Student: Which surface of the target does this antibody Fv cover? The target is a DUF6630 family protein from Riemerella anatipestifer.

Target sequence: MHNGLTFNSDWKVDYDDLSQFISEEIQQEFTIKDKEMWQIAEKIEKESDFTMLNIDTQMDSYSLFICEKSEKERILEIARKLDFPIEAHF

Starting design: VH: EVQLVESGGGLVQPGGSLRLSCAASGFNIRYFIMHWVRQAPGKGLEWVASILTKRGNTYYADSVKGRFTISADTSKNTAYLQMNSLRAEDTAVYYCARTPWFPGLKDYLLDYWGQGTLVTVSS VL: DIQMTQSPSSLSASVGDRVTITCRASQSISNYLAWYQQKPGKAPKLLIYSASKLESGVPSRFSGSRSGTDFTLTISSLQPEDFATYYCQQGGSLPLTFGQGTKVEIK

Computed backbone of the complex, before any changes:
């Protein structure tokens, strides 16, 4: 059972779908004009109280989710201790 | 700083009702799983209910199913437990607790708890 | 439902002692086991999650281990502030279930 959602895509991301996902997760309109994932993640942090993290699939794909910036370090700590491959830089 | 503060406990007669509140600060409950866990005087811990706050899914212990309702109001950052048809065996300290969630976390760990609120069901 | 059998129900120990508390799950729960400390009049506090992972801010004298469905909490050198009741909890499935508790008392 899971409280939240992931956005799953191969490396050919549909940026309209991603923009809708981000907007719903942060509960505000978010428009993507950048095509690099790191630029999108940086914009989320700059324009909101949220951050975007990736689950390393070990494939050419994304499994993205949104969390509050204030919880980022807690999530990364737990994931590291569990050897679960969440990355903040992707 | 993460804090959870329960309120709404008190003395109530069998068959009565109470609503407990769990006011959260330092995090947004929308992105967490919220739980109620109770402890009868001198006894151990018993899970009561959980809510997946963002999705709205709710889950209950068999002992309270049909009588208790867990809910959340994200605008007030507060979880609730509506307790109806109370019985003597519902007498306990009621704690709220949270589970941090991210994809792939399959463990319902309870990393922060409130101080608890006492519910006494007695004639 | 998954039952957690915790032992002993109580123990007496002196400061500096090595203390071991065990829980057995009625079926496999993988590593989804947490340990909590509760002092009188206070809420439980998370010590260990995922069987062996130390919560931030918890002293390193606390450790957890797993062998199959048997789980162990160890306090390597008991301190005065460690006199409390300890609970295990399986977190792999609902309903969440707790052991009955182990009260650690001063000898």
């Amino acid at each position: 059972m899971h409280n939240g959602l992931t956005f799953n895509s191969d490396w050919k991301v549909d940026y309209d779908d991603l923009s809708q996902f981000i907007s719903e997760e942060i509960q505000q309109e978010f428009t993507i004009k950048d095509k690099e994932m790191w630029q999108i993640a940086e914009k989320i942090e700059k324009e909101s109280d949220f951050t975007m993290l990736n689950i390393d699939t070990q494939m050419d794909s994304y499994s993205l989710f949104i969390c509050e910036k204030s919880e980022k370090e807690r999530i990364l700590e737990i994931a590291r201790k569990l050897d679960f491959p969440i990355e903040a830089h992707f | 700083e993460v804090q959870l503060v329960e309120s709404g406990g008190g003395l109530v007669q069998p068959g009565g009702s109470l609503r407990l509140s769990c006011a959260a600060s330092g995090f947004n409950i929308r992105y967490f799983i919220m739980h109620w866990v109770r402890q009868a005087p001198g006894k151990g811990l018993e899970w009561v209910a959980s809510i997946l706050t963002k999705r709205g899914n709710t889950y209950y212990a068999d002992s309270v199913k049909g009588r208790f309702t867990i809910s959340a109001d994200t605008s007030k950052n507060t979880a609730y437990l509506q307790m109806n048809s109370l019985r003597a065996e519902d007498t306990a300290v009621y704690y709220c607790a949270r589970t941090p969630w991210f994809p792939g976390l399959k463990d319902y760990l309870l990393d922060y708890w409130g101080q608890g609120t006492l519910v006494t069901v007695s004639s | 439902d998954i039952q957690m059998t915790q032992s002993p129900s109580s123990l007496s120990a002196s400061v500096g002692d090595r203390v071991t508390i065990t829980c057995r799950a009625s079926q496999s729960i993988s590593n989804y086991l947490a340990w909590y400390q509760q002092k009188p009049g206070k809420a439980p506090k998370l010590l260990i999650y995922s069987a062996s992972k130390l919560e931030s801010g918890v002293p390193s004298r606390f450790s957890g281990s797993r062998s199959g469905t048997d789980f162990t909490l160890t306090i390597s050198s008991l301190q005065p502030e460690d006199f409390a009741t300890y609970y295990c909890q399986q977190g792999g499935s609902l309903p969440l279930t707790f052991g009955q508790g182990t009260k650690v008392e001063i000898k």

Tutor: It covers a hydrophobic patch formed by strands and a helix, the charged residues around it, and the target's N-terminal segment. Every complex here is a computer model, and every binding outcome is a prediction drawn from such models. H: and L: mark the heavy and light chains, target residues have no prefix, and numbering is sequential along each chain.

Student: What does H:Y59T do in CDR-H2?

Tutor: It is predicted to be tolerated, with little change. Tyrosine rests against M1, while the shorter threonine makes no lasting contact, so that packing seems dispensable. The starting design remains the incumbent, the best so far, on which each new design is built.

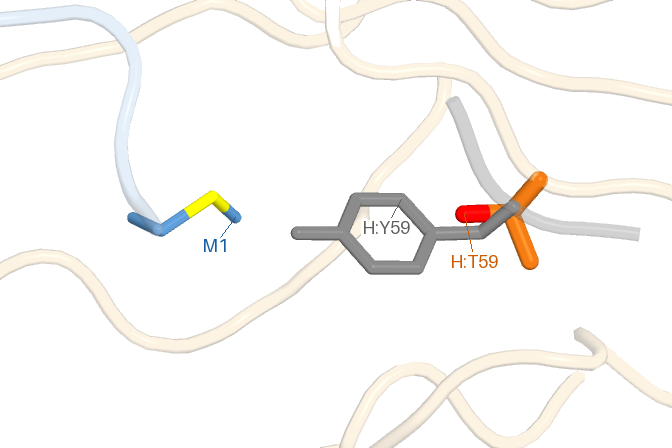
H:Y59T beside M1, with the old side chain gray, the new one orange and target residues blue, as in all the close-ups. In every panel, a dashed line is a polar contact in that particular model; a bond that most other predictions lack is treated as absent in the text.

Student: And L:E55R, in CDR-L2?

Tutor: It comes out far behind in the prediction. Glutamate forms a salt bridge with R74, and with arginine there is no reliable bound arrangement. Replacing an attraction with two facing positive charges is the likely cause.

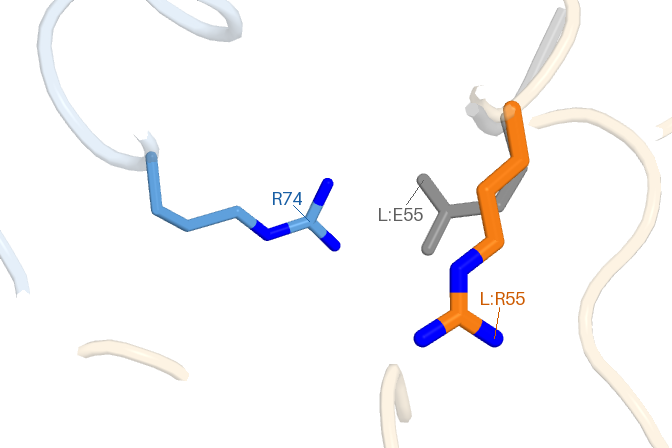
L:E55R near R74, laid onto the incumbent's pose.

Student: How about H:G26K and H:F32L in CDR-H1, with H:K54R in CDR-H2?

Tutor: This design is predicted to bind more tightly and becomes the incumbent. H:K26 brushes S70, where glycine brushed E71. H:L32 keeps the backbone hydrogen bond to N3 but gives up the ring's packing on E71. H:R54 preserves lysine's contacts with N3 and its salt bridge to E25. Elsewhere, H:N28 gains packing on E68 and H:D111 on R74. No single swap can be credited.

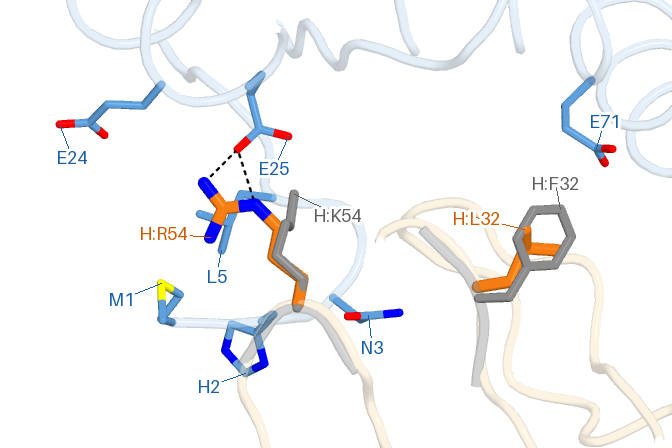
H:K54R and H:F32L with nearby target residues, including N3, E24, E25 and E71.

Student: What if H:Y31N, H:L32G and L:E55Y go in together?

Tutor: They are predicted to be severely damaging, and the model cannot place the binder with confidence. H:Y31 hydrogen-bonds to the backbone of E25 and lies against F50 and E68, a span asparagine probably cannot cover. Glycine may loosen the loop where H:L32 bonds to N3, and tyrosine cannot replace the salt bridge from L:E55 to R74. Any of these could contribute.

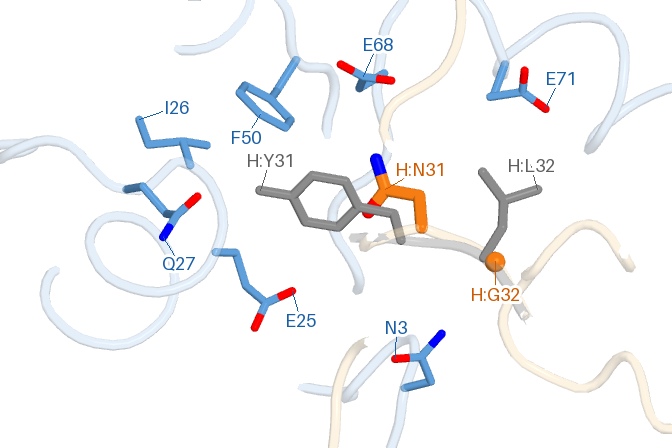
H:Y31N and H:L32G near N3, E25, F50 and E68, laid onto the incumbent's pose.

Student: What about H:L105F, in CDR-H3?

Tutor: It comes out about level in the prediction, so the incumbent stays. Leucine only grazes L82, whereas phenylalanine packs against both I78 and L82. The ring fits, but added contact does not automatically bring a predicted gain.

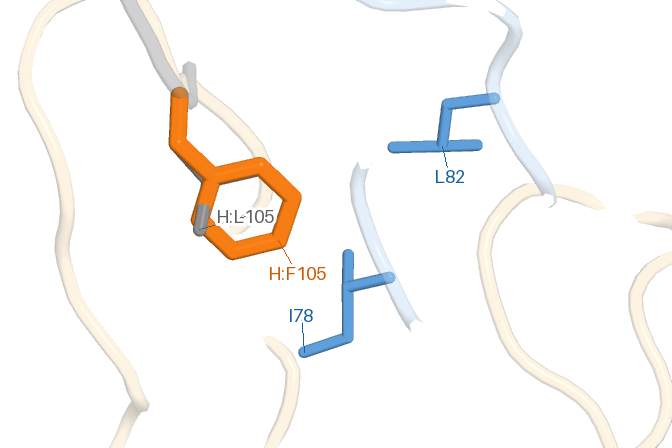
H:L105F beside I78 and L82.

Student: And H:I33V, in CDR-H1?

Tutor: That is predicted to be tolerated, without benefit, and is not kept. Both side chains just skim N3, so isoleucine's extra carbon appears to matter little.

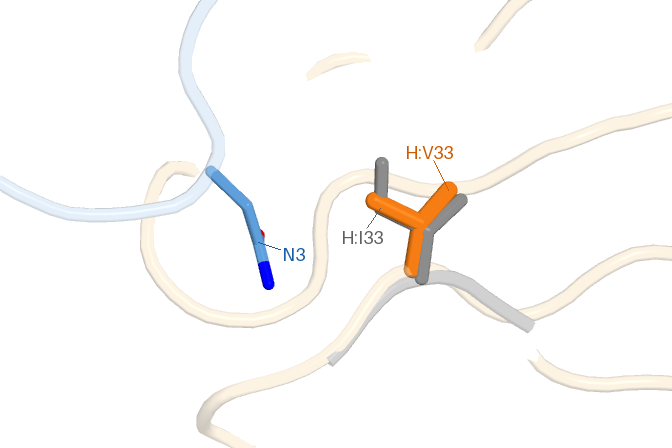
H:I33V beside N3.

Student: What happens with H:R54K plus H:P103I in CDR-H3?

Tutor: The pair is predicted to bind far more weakly, with no dependable docking. H:R54 contacts N3 and E25, but lysine does the same in the starting design. Suspicion therefore falls on losing H:P103, which nestles against T6, I55 and F65 and whose ring may fix the loop's shape. That is an inference, since this swap is not tested alone.

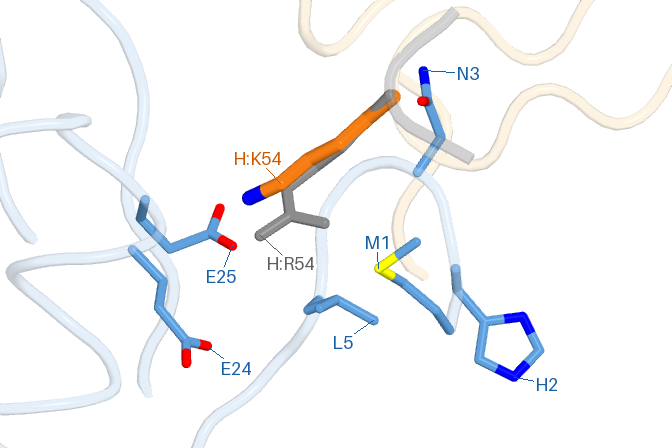
H:R54K near N3, E24 and E25, laid onto the incumbent's pose.

Student: How does H:D111R fare, at the base of CDR-H3?

Tutor: It falls far behind in the prediction. Aspartate packs against R74 and forms a salt bridge with it, while the arginine version finds no convincing fit. As with L:E55R, a positive charge probably repels R74.

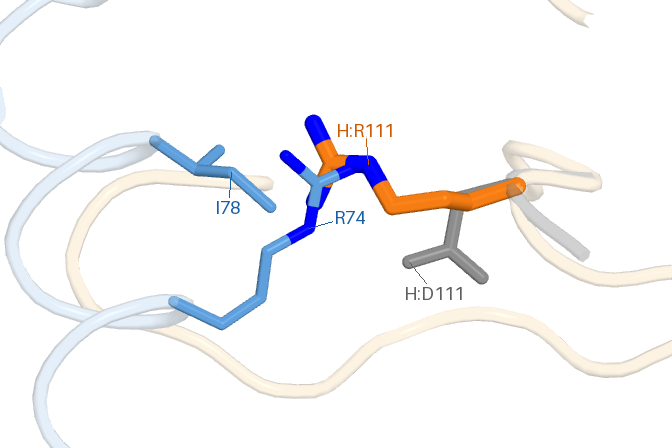
H:D111R near R74 and I78, laid onto the incumbent's pose.

Student: Suppose H:L52I in CDR-H2 joins H:F102Q and H:G104A in CDR-H3?

Tutor: The combination is predicted to be very damaging, leaving the binder's position uncertain. H:L52 leans on N3 and H:G104 grazes F84. H:F102 sits among F65, I75, I78, A79, F84 and I86, a nonpolar pocket that should suit glutamine's amide poorly. That is the leading suspect, though the effects cannot be separated.

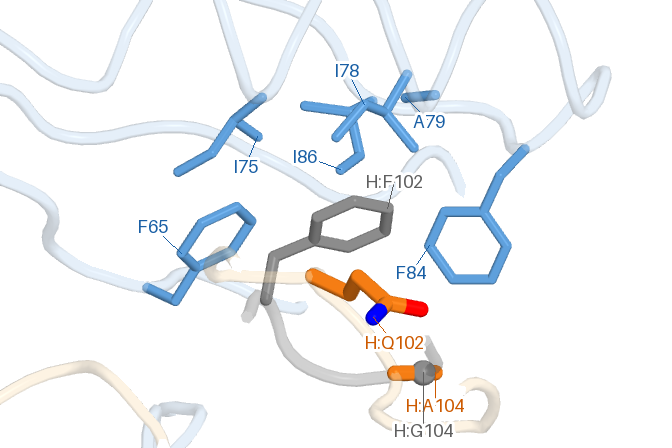
H:F102Q and H:G104A near F65, I75, I78, F84 and I86, laid onto the incumbent's pose.

Student: What about H:F27L with H:L32V, both in CDR-H1?

Tutor: They come out ahead in the prediction, giving a new incumbent. H:F27 lightly touches E68, S70 and E71, and leucine touches only E71. H:V32 retains the backbone bond to N3. These contacts do not explain the gain, although smaller side chains might let the loop settle differently.

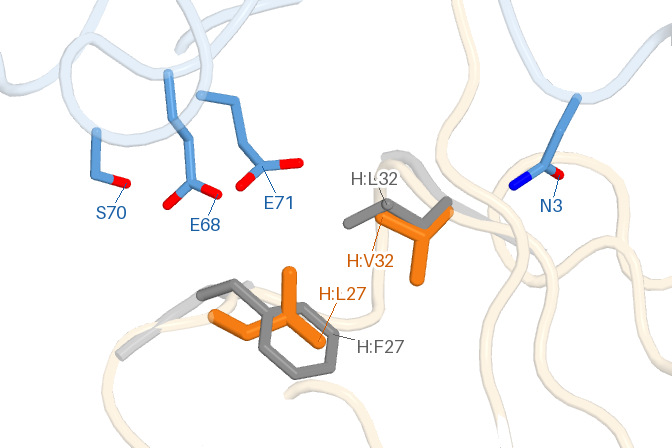
H:L32V and H:F27L near N3, E68, S70 and E71.

Student: And H:F102K on its own?

Tutor: It is predicted to bind much more weakly, and no trustworthy complex emerges. Entering phenylalanine's pocket would mean burying lysine's charge among hydrophobic side chains, which is usually costly.

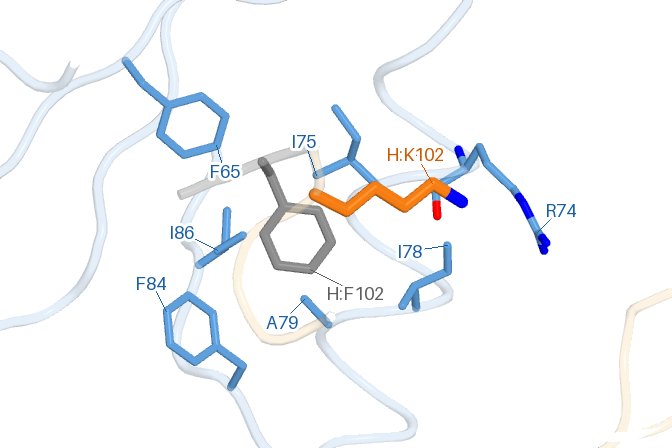
H:F102K near F65, R74, I75, I78, F84 and I86, laid onto the incumbent's pose.

Student: What does H:L105R do?

Tutor: It lands far behind in the prediction, without a well-defined binding mode. Leucine makes only glancing contact with M1, I78 and L82, so lost packing explains little. Since phenylalanine is tolerated here, arginine's charge is a likelier problem than bulk in these nonpolar surroundings.

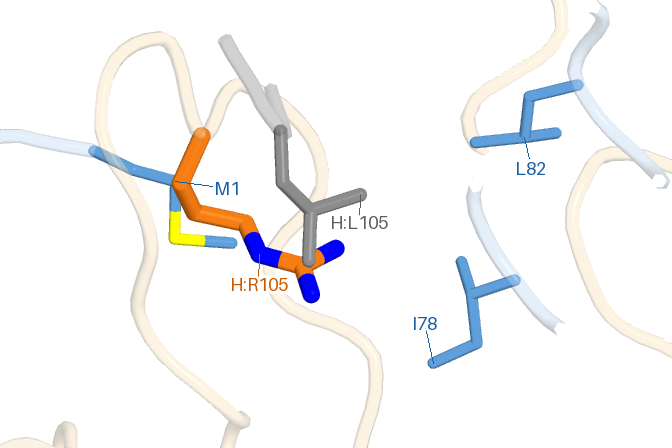
H:L105R near M1, I78 and L82, laid onto the incumbent's pose.

Student: And H:F102G?

Tutor: The swap is predicted to be highly damaging, and the model loses confidence in the placement. Glycine brings no charge but has no side chain to fill the pocket. Taken with the lysine and glutamine designs, this suggests the site needs both bulk and hydrophobicity.

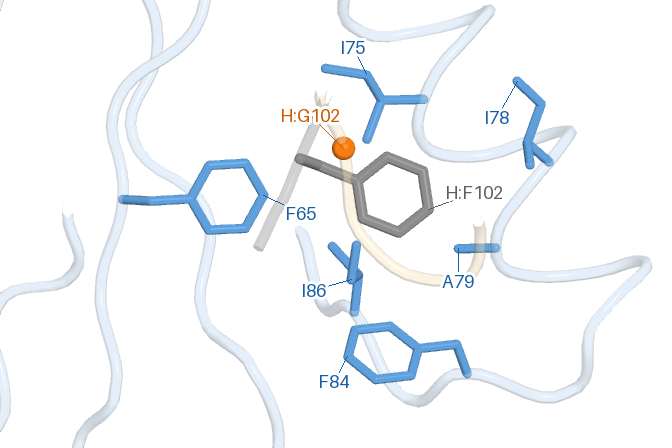
H:F102G near F65, I75, I78, A79, F84 and I86, laid onto the incumbent's pose.

Student: What about H:G104Y?

Tutor: It is predicted to bind more weakly. Glycine grazes F84, while tyrosine packs on I55. H:R54 gains contact with L5, but the backbone bonds from H:V32, H:T53 and H:R54 to N3 disappear. The ring may crowd the site, or the turn may need glycine's flexibility; the contacts do not settle which.

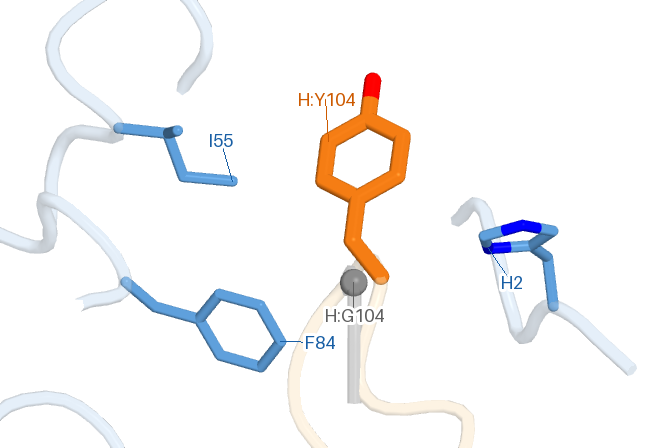
H:G104Y near H2, I55 and F84.

Student: How does H:R55P do, in CDR-H2?

Tutor: It is predicted to be advantageous and is carried forward. Arginine makes a backbone hydrogen bond to N3, whereas proline has no stable target contact. H:V32 and H:T53 also lose their bonds to N3, while H:N28 gains one to E68. Proline may stiffen the loop, but the contacts give no clear explanation. The N3 bonds do appear expendable, so their loss alone probably does not explain H:G104Y.

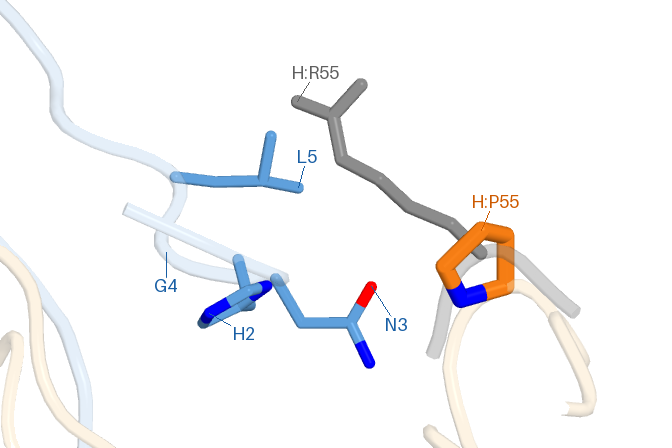
H:R55P near H2, N3, G4 and L5.

Student: What about H:N28H in CDR-H1, H:P100D in CDR-H3 and L:S50T in CDR-L2?

Tutor: Together they come out far behind in the prediction. Histidine gives up asparagine's bond and packing with E68 and merely brushes E71. H:D100 keeps proline's contact with I78 and adds a salt bridge to R74, while L:T50 grazes L82 as serine does. The binder shifts, and despite some new packing, H:R30 loses its packing on Q27 and H:Y31 its hold on E25 and F50. The culprit is unclear, but an extra salt bridge does not rescue this design.

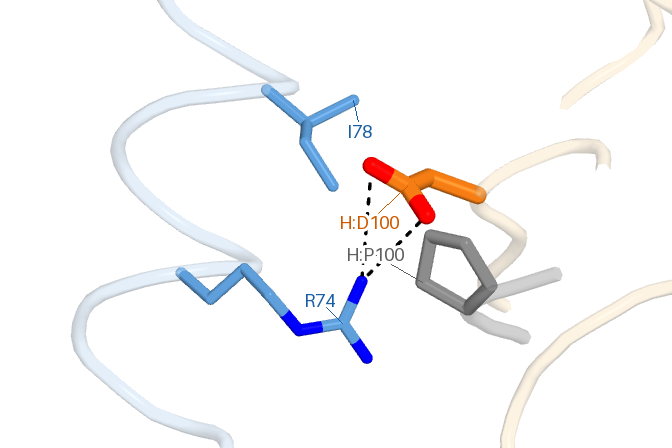
H:P100D beside R74 and I78.

Student: And H:N28G alone?

Tutor: It is predicted to bind more tightly and becomes the incumbent. Asparagine hydrogen-bonds to E68 and packs against it, while glycine bonds to it through the backbone. H:R30 gains packing on F50, and H:Y31 adds a bond to E25 and packing on I66, though H:W101 loses contact with G4. Removing the side chain plausibly lets CDR-H1 sit more snugly.

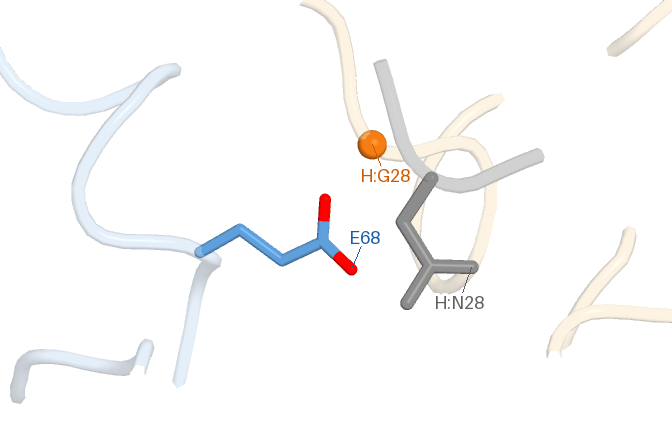
H:N28G beside E68.

Student: Which design is best overall?

Tutor: That one, which comes out far ahead of the start in the prediction and has a confidently modelled interface. It carries H:G26K, H:F27L, H:N28G, H:F32V, H:K54R and H:R55P.

Final design: VH: EVQLVESGGGLVQPGGSLRLSCAASKLGIRYVIMHWVRQAPGKGLEWVASILTRPGNTYYADSVKGRFTISADTSKNTAYLQMNSLRAEDTAVYYCARTPWFPGLKDYLLDYWGQGTLVTVSS VL: DIQMTQSPSSLSASVGDRVTITCRASQSISNYLAWYQQKPGKAPKLLIYSASKLESGVPSRFSGSRSGTDFTLTISSLQPEDFATYYCQQGGSLPLTFGQGTKVEIK

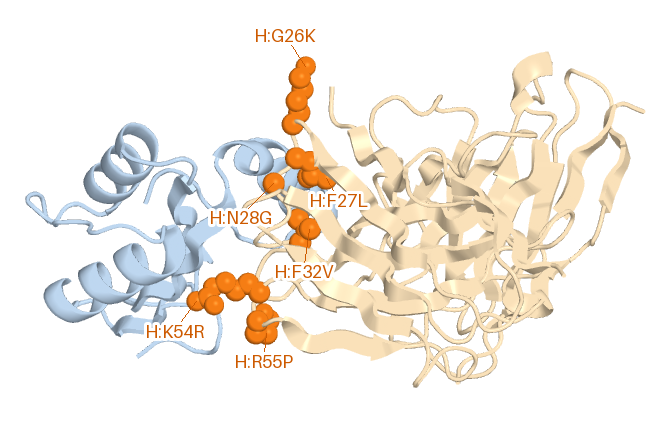
The whole final complex, with the target pale blue, the binder pale orange and side chains that differ from the start as orange spheres.

Student: So what does this target want from a binder?

Tutor: The predictions favor a large hydrophobic side chain at H:102, here phenylalanine, filling the pocket around F65, I75, I78 and F84. H:P100, H:W101 and H:P103 pack alongside it, with glycine preferred over tyrosine at H:104 and a nonpolar residue at H:105. They also favor acids at H:111 and L:55, both paired with R74.

Around that core, the favored model has H:Y31 on F50 and E25, H:R30 on Q27, H:R54 paired with E24 and E25, and H:R98 paired with E71. L:Y49 and L:K53 cover the helix near L82. The gains come at the edges, with glycine at H:28, proline at H:55 and, in combination, smaller hydrophobic residues at H:27 and H:32, while contacts with M1 and N3 look optional. The predictions argue against positive charges facing R74, charging or emptying the H:102 pocket, and arginine at H:105.